# Mutating a minibinder against a Microbacterium CinA family protein

Target, a CinA family protein from Microbacterium: MSDTSLDEAVTNLAADLTRRGARLAVAESLTSGAVGTALGRGPDTQEWFAGSVVAYQMATKTHVLGVDADIDPCSAECAIQLATGVRRLVDTDYAVAVTGVGGPDADDAGHPAGTVYIAAVSDDASTWRLHEFDGDPAAVIAQSVEAAVALLREVVNPVSGARRDA

Starting minibinder: MEEKIIVFEKGKAYEISEEELKKGKILEGTVNFKYGYGRLKVEFEEPPEIKEVEITEEIEEIRRNLPKAEEREELGRKLYSIIMKILKRR

Predicted starting complex, target first:
């Protein structure tokens, strides 16, 4: 884990968003604002970074971001709904959401610590990934931030970051 | 209307049921509304029940051609609905 590598990724993302004239929003749960902090260190944030919503509890996910009340918060569906909700809330071109289990214990549904879903959405696509991170809660959060930025780079610039397997 | 899931791998086509697909661990996915396709990456602990199917003219036409722009958006919405149903395990 390298802050220099993450800062470079954010700088490249910022350049891509600025070039497109595009804005980005974030929905966070377990990461508690760490994604927003990492993005906020980037250049020209007033041009592309609309903000981050930390929706830690289910009630916040539901009332603020419109997530279904019965949803499993540690799921691909929840991550997609969080991203969709924050994108609509602040009217951005892109959004990313991070939700899962930071640990040290599994959640009430039995999902192991380190189970994290990350979704990125736009008019063009909805994309999501399941991650099973190792380490303590701080390490899970740090890896989640890196993975969220990586997914955003692929969605914003699919040719440069995409793996075309189909 | 019964929908079928066709998977292409190494030049062959296979049919997998929605129930069988749900037995796998879905690692990632995309619904692309611009081009009207969906993609899932799935890991199975044991080989899933799949059935090799003949690559008919119908299947080849799907493989060779992207739908028209209007059809792409509608197909994307349908694929989104199907994929969300698969992702909703409980």
């Amino acid at each position: 884990m390298s802050d220099t590598s993450l800062d470079e990724a954010v700088t490249n993302l910022a350049a891509d968003l600025t070039r497109r004239g595009a804005r980005l929003a974030v929905a966070e749960s377990l990461t508690s604002g760490a994604v927003g902090t990492a993005l906020g260190r980037g250049p020209d944030t007033q041009e592309w970074f609309a903000g981050s919503v930390v929706a830690y509890q289910m009630a916040t996910k539901t009332h603020v971001l419109g997530v279904d009340a019965d949803i499993d918060p540690c799921s691909a569906e929840c991550a997609i709904q969080l991203a969709t909700g924050v994108r609509r809330l602040v009217d951005t071109d892109y959004a990313v959401a991070v939700t899962g289990v930071g640990g040290p214990d599994a959640d009430d549904a039995g999902h192991p610590a380190g189970t994290v879903y990350i979704a990125a959405v736009s008019d063009d696509a909805s994309t999501w990934r399941l991650h099973e991170f190792d380490g303590d809660p701080a390490a899970v959060i740090a890896q989640s931030v890196e993975a969220a930025v990586a997914l955003l780079r692929e969605v914003v610039n699919p040719v440069s970051g995409a793996r075309r397997d189909a | 209307m019964e929908e079928k899931i066709i998977v292409f791998e190494k030049g062959k086509a296979y049919e997998i049921s929605e129930e069988e697909l749900k037995k796998g661990k879905i690692l990632e996915g995309t619904v692309n509304f611009k081009y009207g396709y969906g993609r899932l990456k799935v890991e199975f602990e044991e080989p899933p029940e799949i059935k090799e199917v003949e690559i008919t003219e119908e299947i080849e036409e799907i493989r060779r051609n992207l739908p028209k722009a209007e059809e792409r958006e509608e197909l994307g919405r349908k694929l989104y609905s199907i994929i969300m149903k698969i992702l909703k395990r409980r």

All structures and binding effects here are model predictions, and experiments might show something different.

## Round 1: G29Q and I55M

Binder G29, in the third strand, made a backbone hydrogen bond with target W128, while loop residue I55 had no steady target contact. Predicted affinity rose with the two mutations, and this design became the reference.

Q29 kept the backbone bond and added side-chain packing on W128; M55 stayed out of contact. The pose shifted, bringing binder I26 onto W128, while binder K25, L40 and Y80 lost their packing on target L130, W128 and I80, respectively. Glutamine's methylene groups can cover an indole ring as glycine cannot, which may explain the gain, although G29Q was never tested alone.

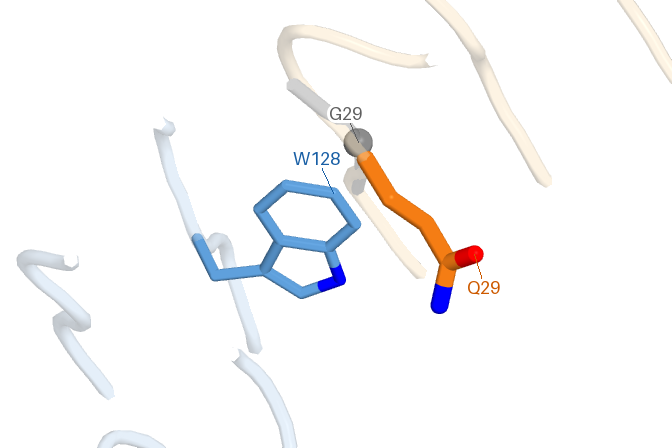
G29Q beside target W128, with the old residue in gray, the new side chain in orange and the target residue in blue. In every panel, a dashed line is a polar contact in that particular model; a bond that most other predictions lack is treated as absent in the text.

## Round 2: L27M, K68N and E70Y

Binder L27 paired through its backbone with target L130. In a binder loop, K68 packed on target G161, and E70 lay near the like-charged target D165. The mutations were predicted to be harmless but no help, so the reference stayed.

M27 preserved the backbone bond and also packed on L130, while N68 and Y70 made no lasting contact. Flexible, nonpolar methionine appeared to be an acceptable substitute for leucine, though gains and losses could have canceled.

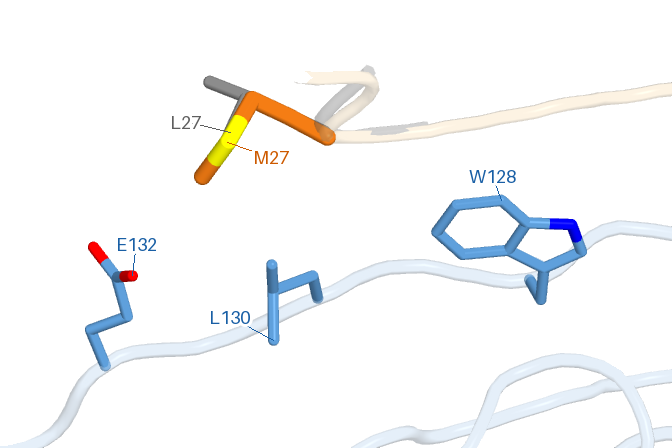
L27M with target W128, L130 and E132.

## Round 3: I26V and L27H

Binder I26 rested on target W128, and L27 supplied the backbone bond to target L130. The double mutant was far inferior by the score and was dropped.

The model could not place it on the target with confidence. Valine may have been too short to cover the tryptophan, or histidine's polar ring may have fitted poorly beside L130; the effects could not be separated.

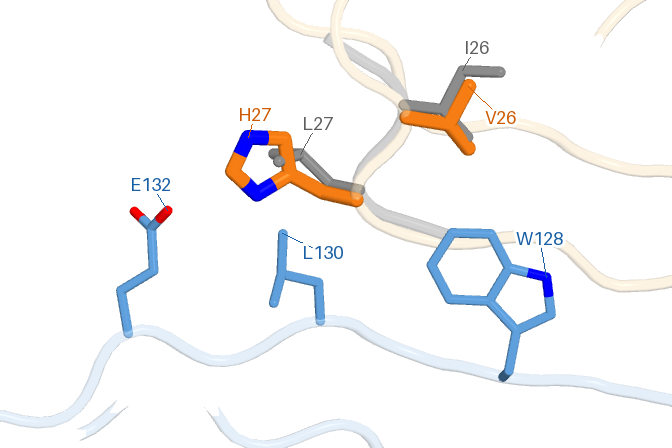
I26V and L27H with target W128, L130 and E132.

## Round 4: L87K

Binder L87 had packed on target A76 and W128 in the starting design but had no steady contact in the reference. Predicted affinity was essentially unchanged, and the mutation was not kept.

K87 did not engage the target either, suggesting that this position no longer contributed to the interface.

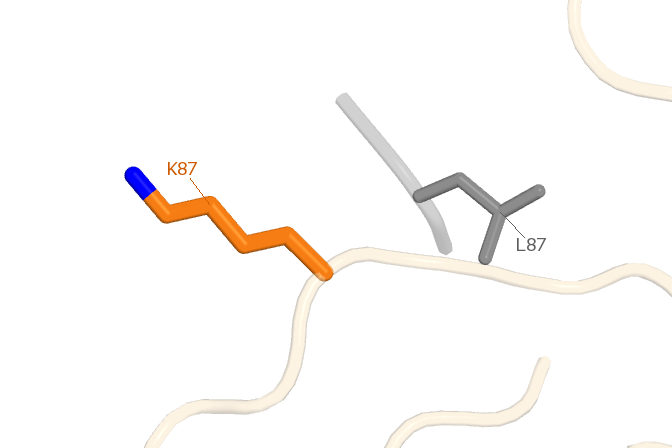
L87K, with the old binder laid onto the new pose and no target residue near enough to draw.

## Round 5: Q29T, K34R and K68S

Binder Q29 and K34 each combined a backbone bond with packing, on target W128 and D124 respectively, and K68 touched target G161. By the model, the triple mutant was far less likely to bind, and it was set aside.

No reliable pose emerged. Short, branched threonine may have failed to reproduce glutamine's packing on W128. K68 had been replaced without a net penalty in round 2, making it a less likely cause, but K34R could have contributed.

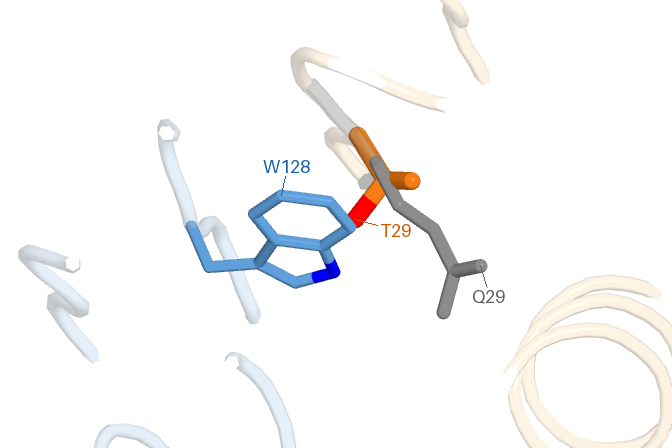
Q29T next to target W128.

## Round 6: I26L and N32Y

Binder I26 packed on target W128, whereas N32 only grazed target D124 and A125. The pair was predicted to be very harmful, and the reference was retained.

L26 still met W128, and Y32 packed on A125. In a shifted pose, binder Q29 gained hydrogen bonds to target T127 and W128, but binder K34 lost its backbone bond with D124. The bulky tyrosine or the differently branched leucine may have pulled that end of the strand pairing apart, at a cost the new contacts did not repay.

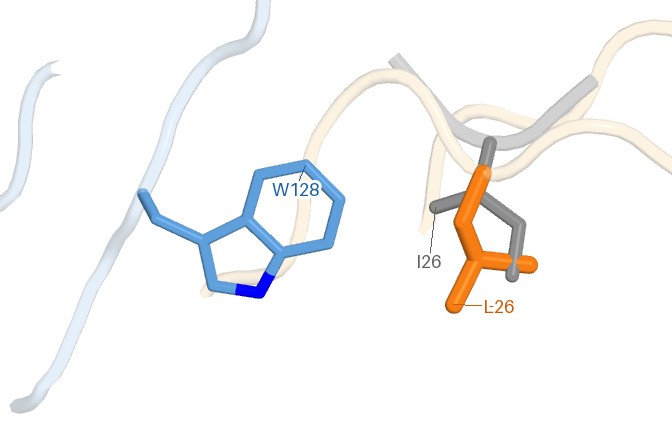
I26L beside target W128.

## Round 7: E28D, Q29N and V31H

Binder E28 packed on target R129 and formed a salt bridge with it. Q29 bonded to and packed on target W128, and V31 paired with the backbone of target S126. Predicted affinity fell sharply, and none of the mutations was carried forward.

The complex had no dependable modelled arrangement. Aspartate and asparagine are each a methylene shorter than the residues they replaced, and both favor strands less. Lost reach, a weakened strand or the loss of strand-favoring valine could each have been responsible.

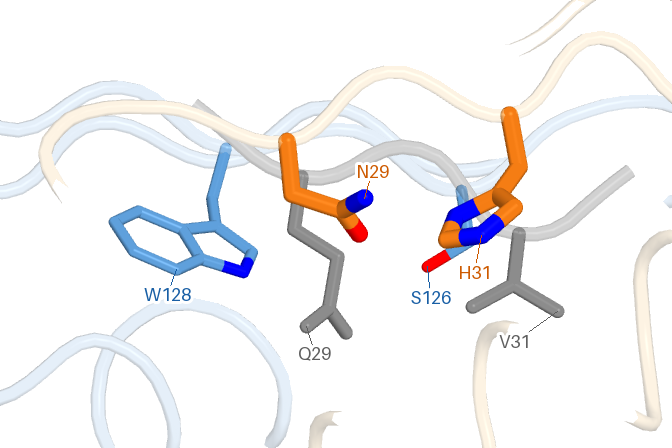
Q29N and V31H with target S126 and W128.

## Round 8: L66D

Binder L66 sat in a loop without a steady target contact. The mutant was superior by the score and became the reference.

D66 did not engage the target itself, but the pose shifted and binder K68 formed a salt bridge with target E154, while also approaching the like-charged target R129. The benefit was probably indirect: aspartate may have favored a loop shape that presented the lysine to E154.

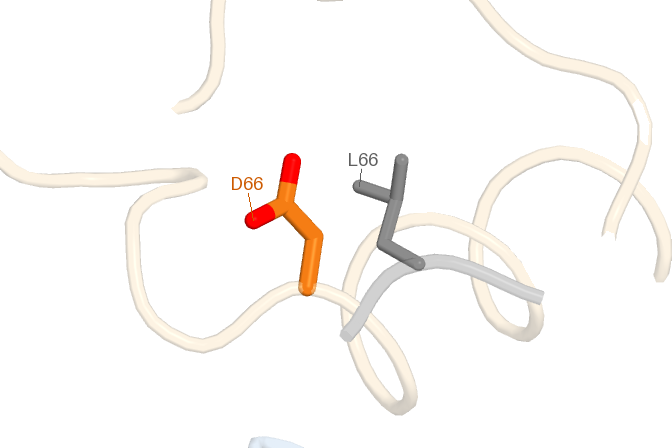
L66D, with no target residue within drawing range.

## Round 9: F33K and V53I

Binder F33, just past the third strand, made a backbone bond with target D124 and packed on D124, A125 and S126. V53 lay in a loop with no regular target contact. The model found this variant about as likely to bind as the reference, which stayed.

K33 kept the backbone bond and the packing on D124 and A125, lost S126, and added a hydrogen bond to the backbone of target S122. I53 made no steady contact. An aromatic ring therefore seemed unnecessary at position 33.

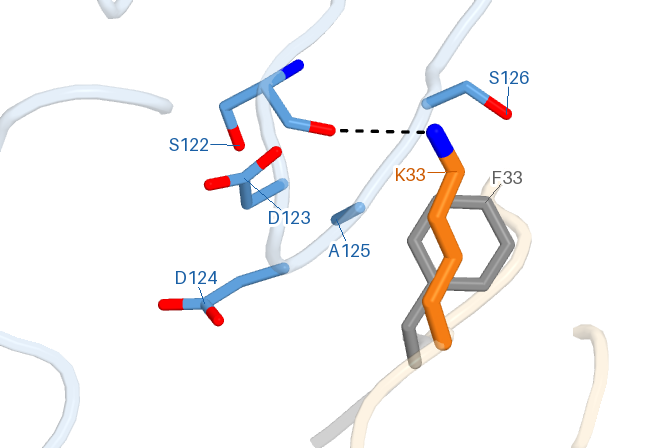
F33K with target S122, D123, D124, A125 and S126.

## Round 10: L27F

Binder L27 was hydrogen-bonded to the backbone of target L130. Phenylalanine here was predicted to be severely harmful and was discarded.

This single change left the model without a credible pose. Alongside the histidine and methionine variants, it suggested that the position accepts a flexible, nonpolar chain but accommodates a rigid ring poorly.

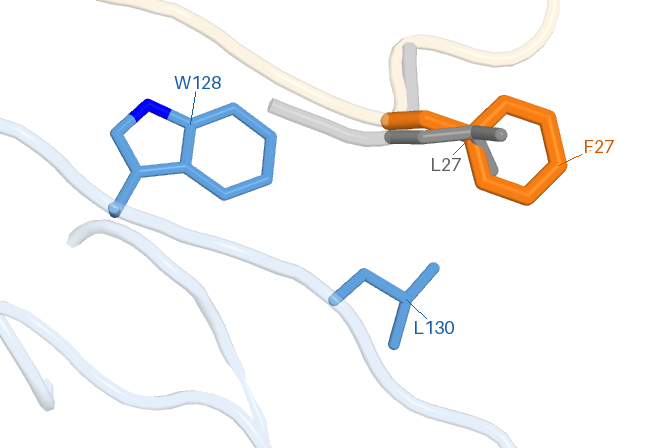
L27F with target W128 and L130.

## Round 11: G38V

Binder G38, in the fourth strand, had no persistent target contact. The mutant was level with the reference by the score and was not adopted.

V38 also stayed off the target. The pose moved, with binder K34 regaining packing on target D124 and binder K68 leaving both E154 and R129. These changes may have offset one another.

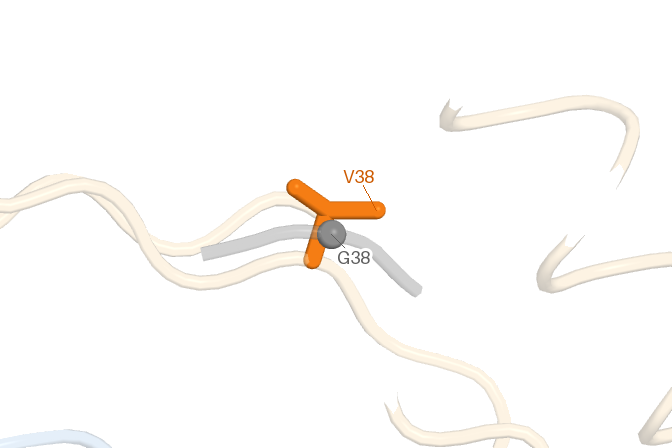
G38V, with no target residue close enough to show.

## Round 12: N65Q and K68G

Binder N65, in the second helix, brushed target G161 and A162. K68 formed the salt bridge with target E154, near R129. Predicted affinity fell, so the reference stood.

The pose shifted, and neither Q65 nor G68 held a target contact. Losing the salt bridge was a plausible cause, though round 11 had lost it without a net penalty. Added loop flexibility from glycine, or N65Q, may also have mattered.

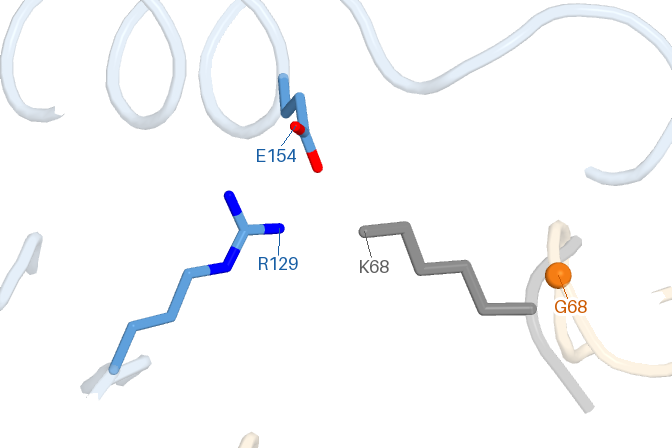
K68G with target R129 and E154.

## Round 13: F33K, G38V and V53I

This round combined the mutations of rounds 9 and 11. Of the old binder residues, only F33 steadily touched the target, at D124, A125 and S126. Together the mutations were predicted to be helpful, and the design became the reference.

K33 bonded to and packed on D124, while V38 and I53 remained off the interface. Binder K34 gained packing on D124, and K68 added packing on E154 to its salt bridge. Lysine may suit the acidic target loop, and valine may steady the binder's sheet, but the contacts did not clearly explain why two neutral changes helped in combination.

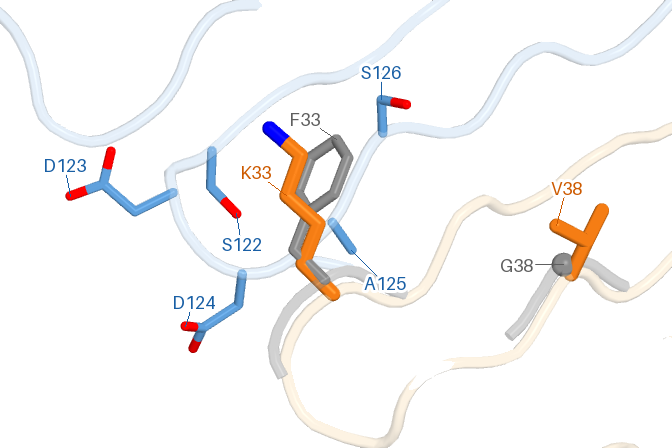
F33K and G38V with target S122, D123, D124, A125 and S126.

## Round 14: E45D

Binder E45 was a loop residue with no steady hold on the target. Shortening it left predicted affinity about the same, and the reference was kept.

D45 was likewise out of contact. Binder K68 lost its packing on target E154, and binder E28 no longer sat near that like charge; both changes were apparently minor or compensating.

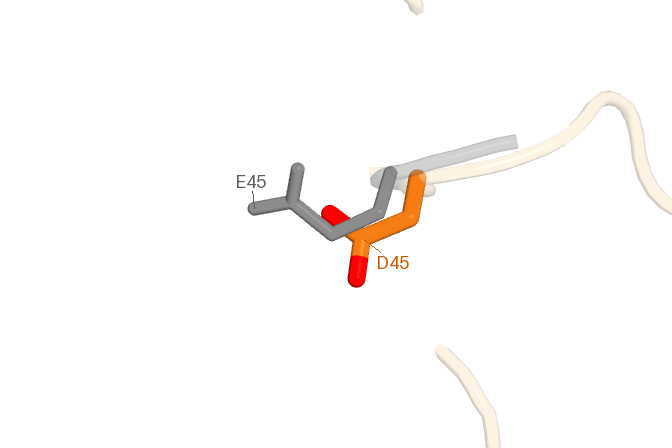
E45D, with no target residue near enough to appear.

## Round 15: L27D, E28K and E70W

Binder L27 paired with target L130. E28 packed on target T127 and R129 and formed a salt bridge with R129, close to E154. E70 had no steady contact. The variant was far inferior by the score and was rejected.

D27 kept the backbone bond, and W70 stayed off the target. K28 retained the packing and formed a salt bridge with E154, but now faced the like-charged R129, while binder K68 lost its hold on E154. The charge reversal apparently traded two salt bridges for one plus a repulsion. Aspartate beside nonpolar L130 may have added to the cost.

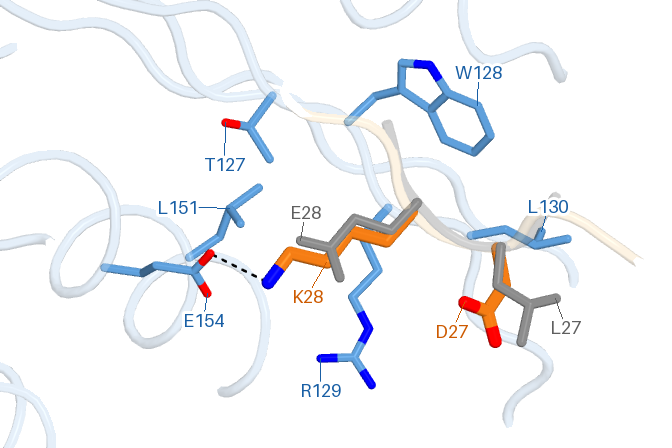
L27D and E28K with target T127, W128, R129, L130, L151 and E154.

## The resulting design

The round 13 design was the best overall, carrying G29Q, F33K, G38V, V53I, I55M and L66D. It was far superior to the start by the score, with a confidently predicted interface.

Its sequence: MEEKIIVFEKGKAYEISEEELKKGKILEQTVNKKYGYVRLKVEFEEPPEIKEIEMTEEIEEIRRNDPKAEEREELGRKLYSIIMKILKRR

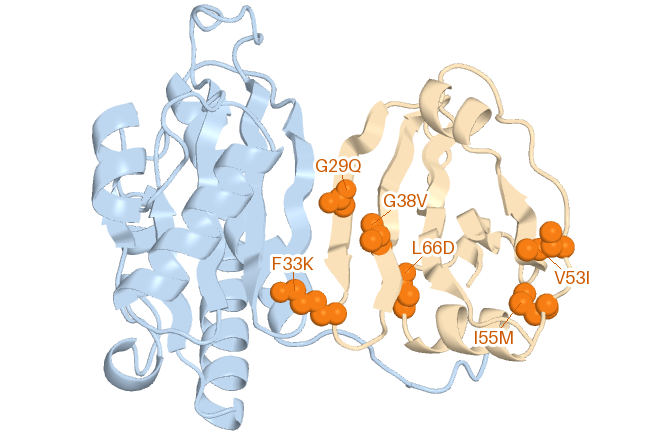
The final complex, with the target in pale blue, the binder in pale orange and side chains that differ from the start as orange spheres.

## What this target wants from a binder

The predictions favored a binder strand paired with target S126–L130, with backbone bonds from binder 27, 29 and 31 to L130, W128 and S126, continued by 33 and 34 to D124. The preferred side chains were I26 and the long Q29 on W128, leucine or methionine at 27, and T30 hydrogen-bonding to T127. Lysine suited 33 and 34 beside D124, with K33 helping only in the company of V38 and I53.

The favored charges matched the target's: binder K25 with E132, E28 with R129, and K68 with E154, the last pairing appearing once aspartate occupied 66.

The clearest thing to avoid was phenylalanine at 27. Designs also fared much worse in the model with histidine or aspartate at 27, valine or leucine at 26, aspartate or lysine at 28, shorter polar residues at 29, H31, Y32 or R34, although these were tested only in combinations. Positions 45 and 87 tolerated the substitutions tried, while the gain from L66D showed that a residue outside the interface could still improve predicted binding.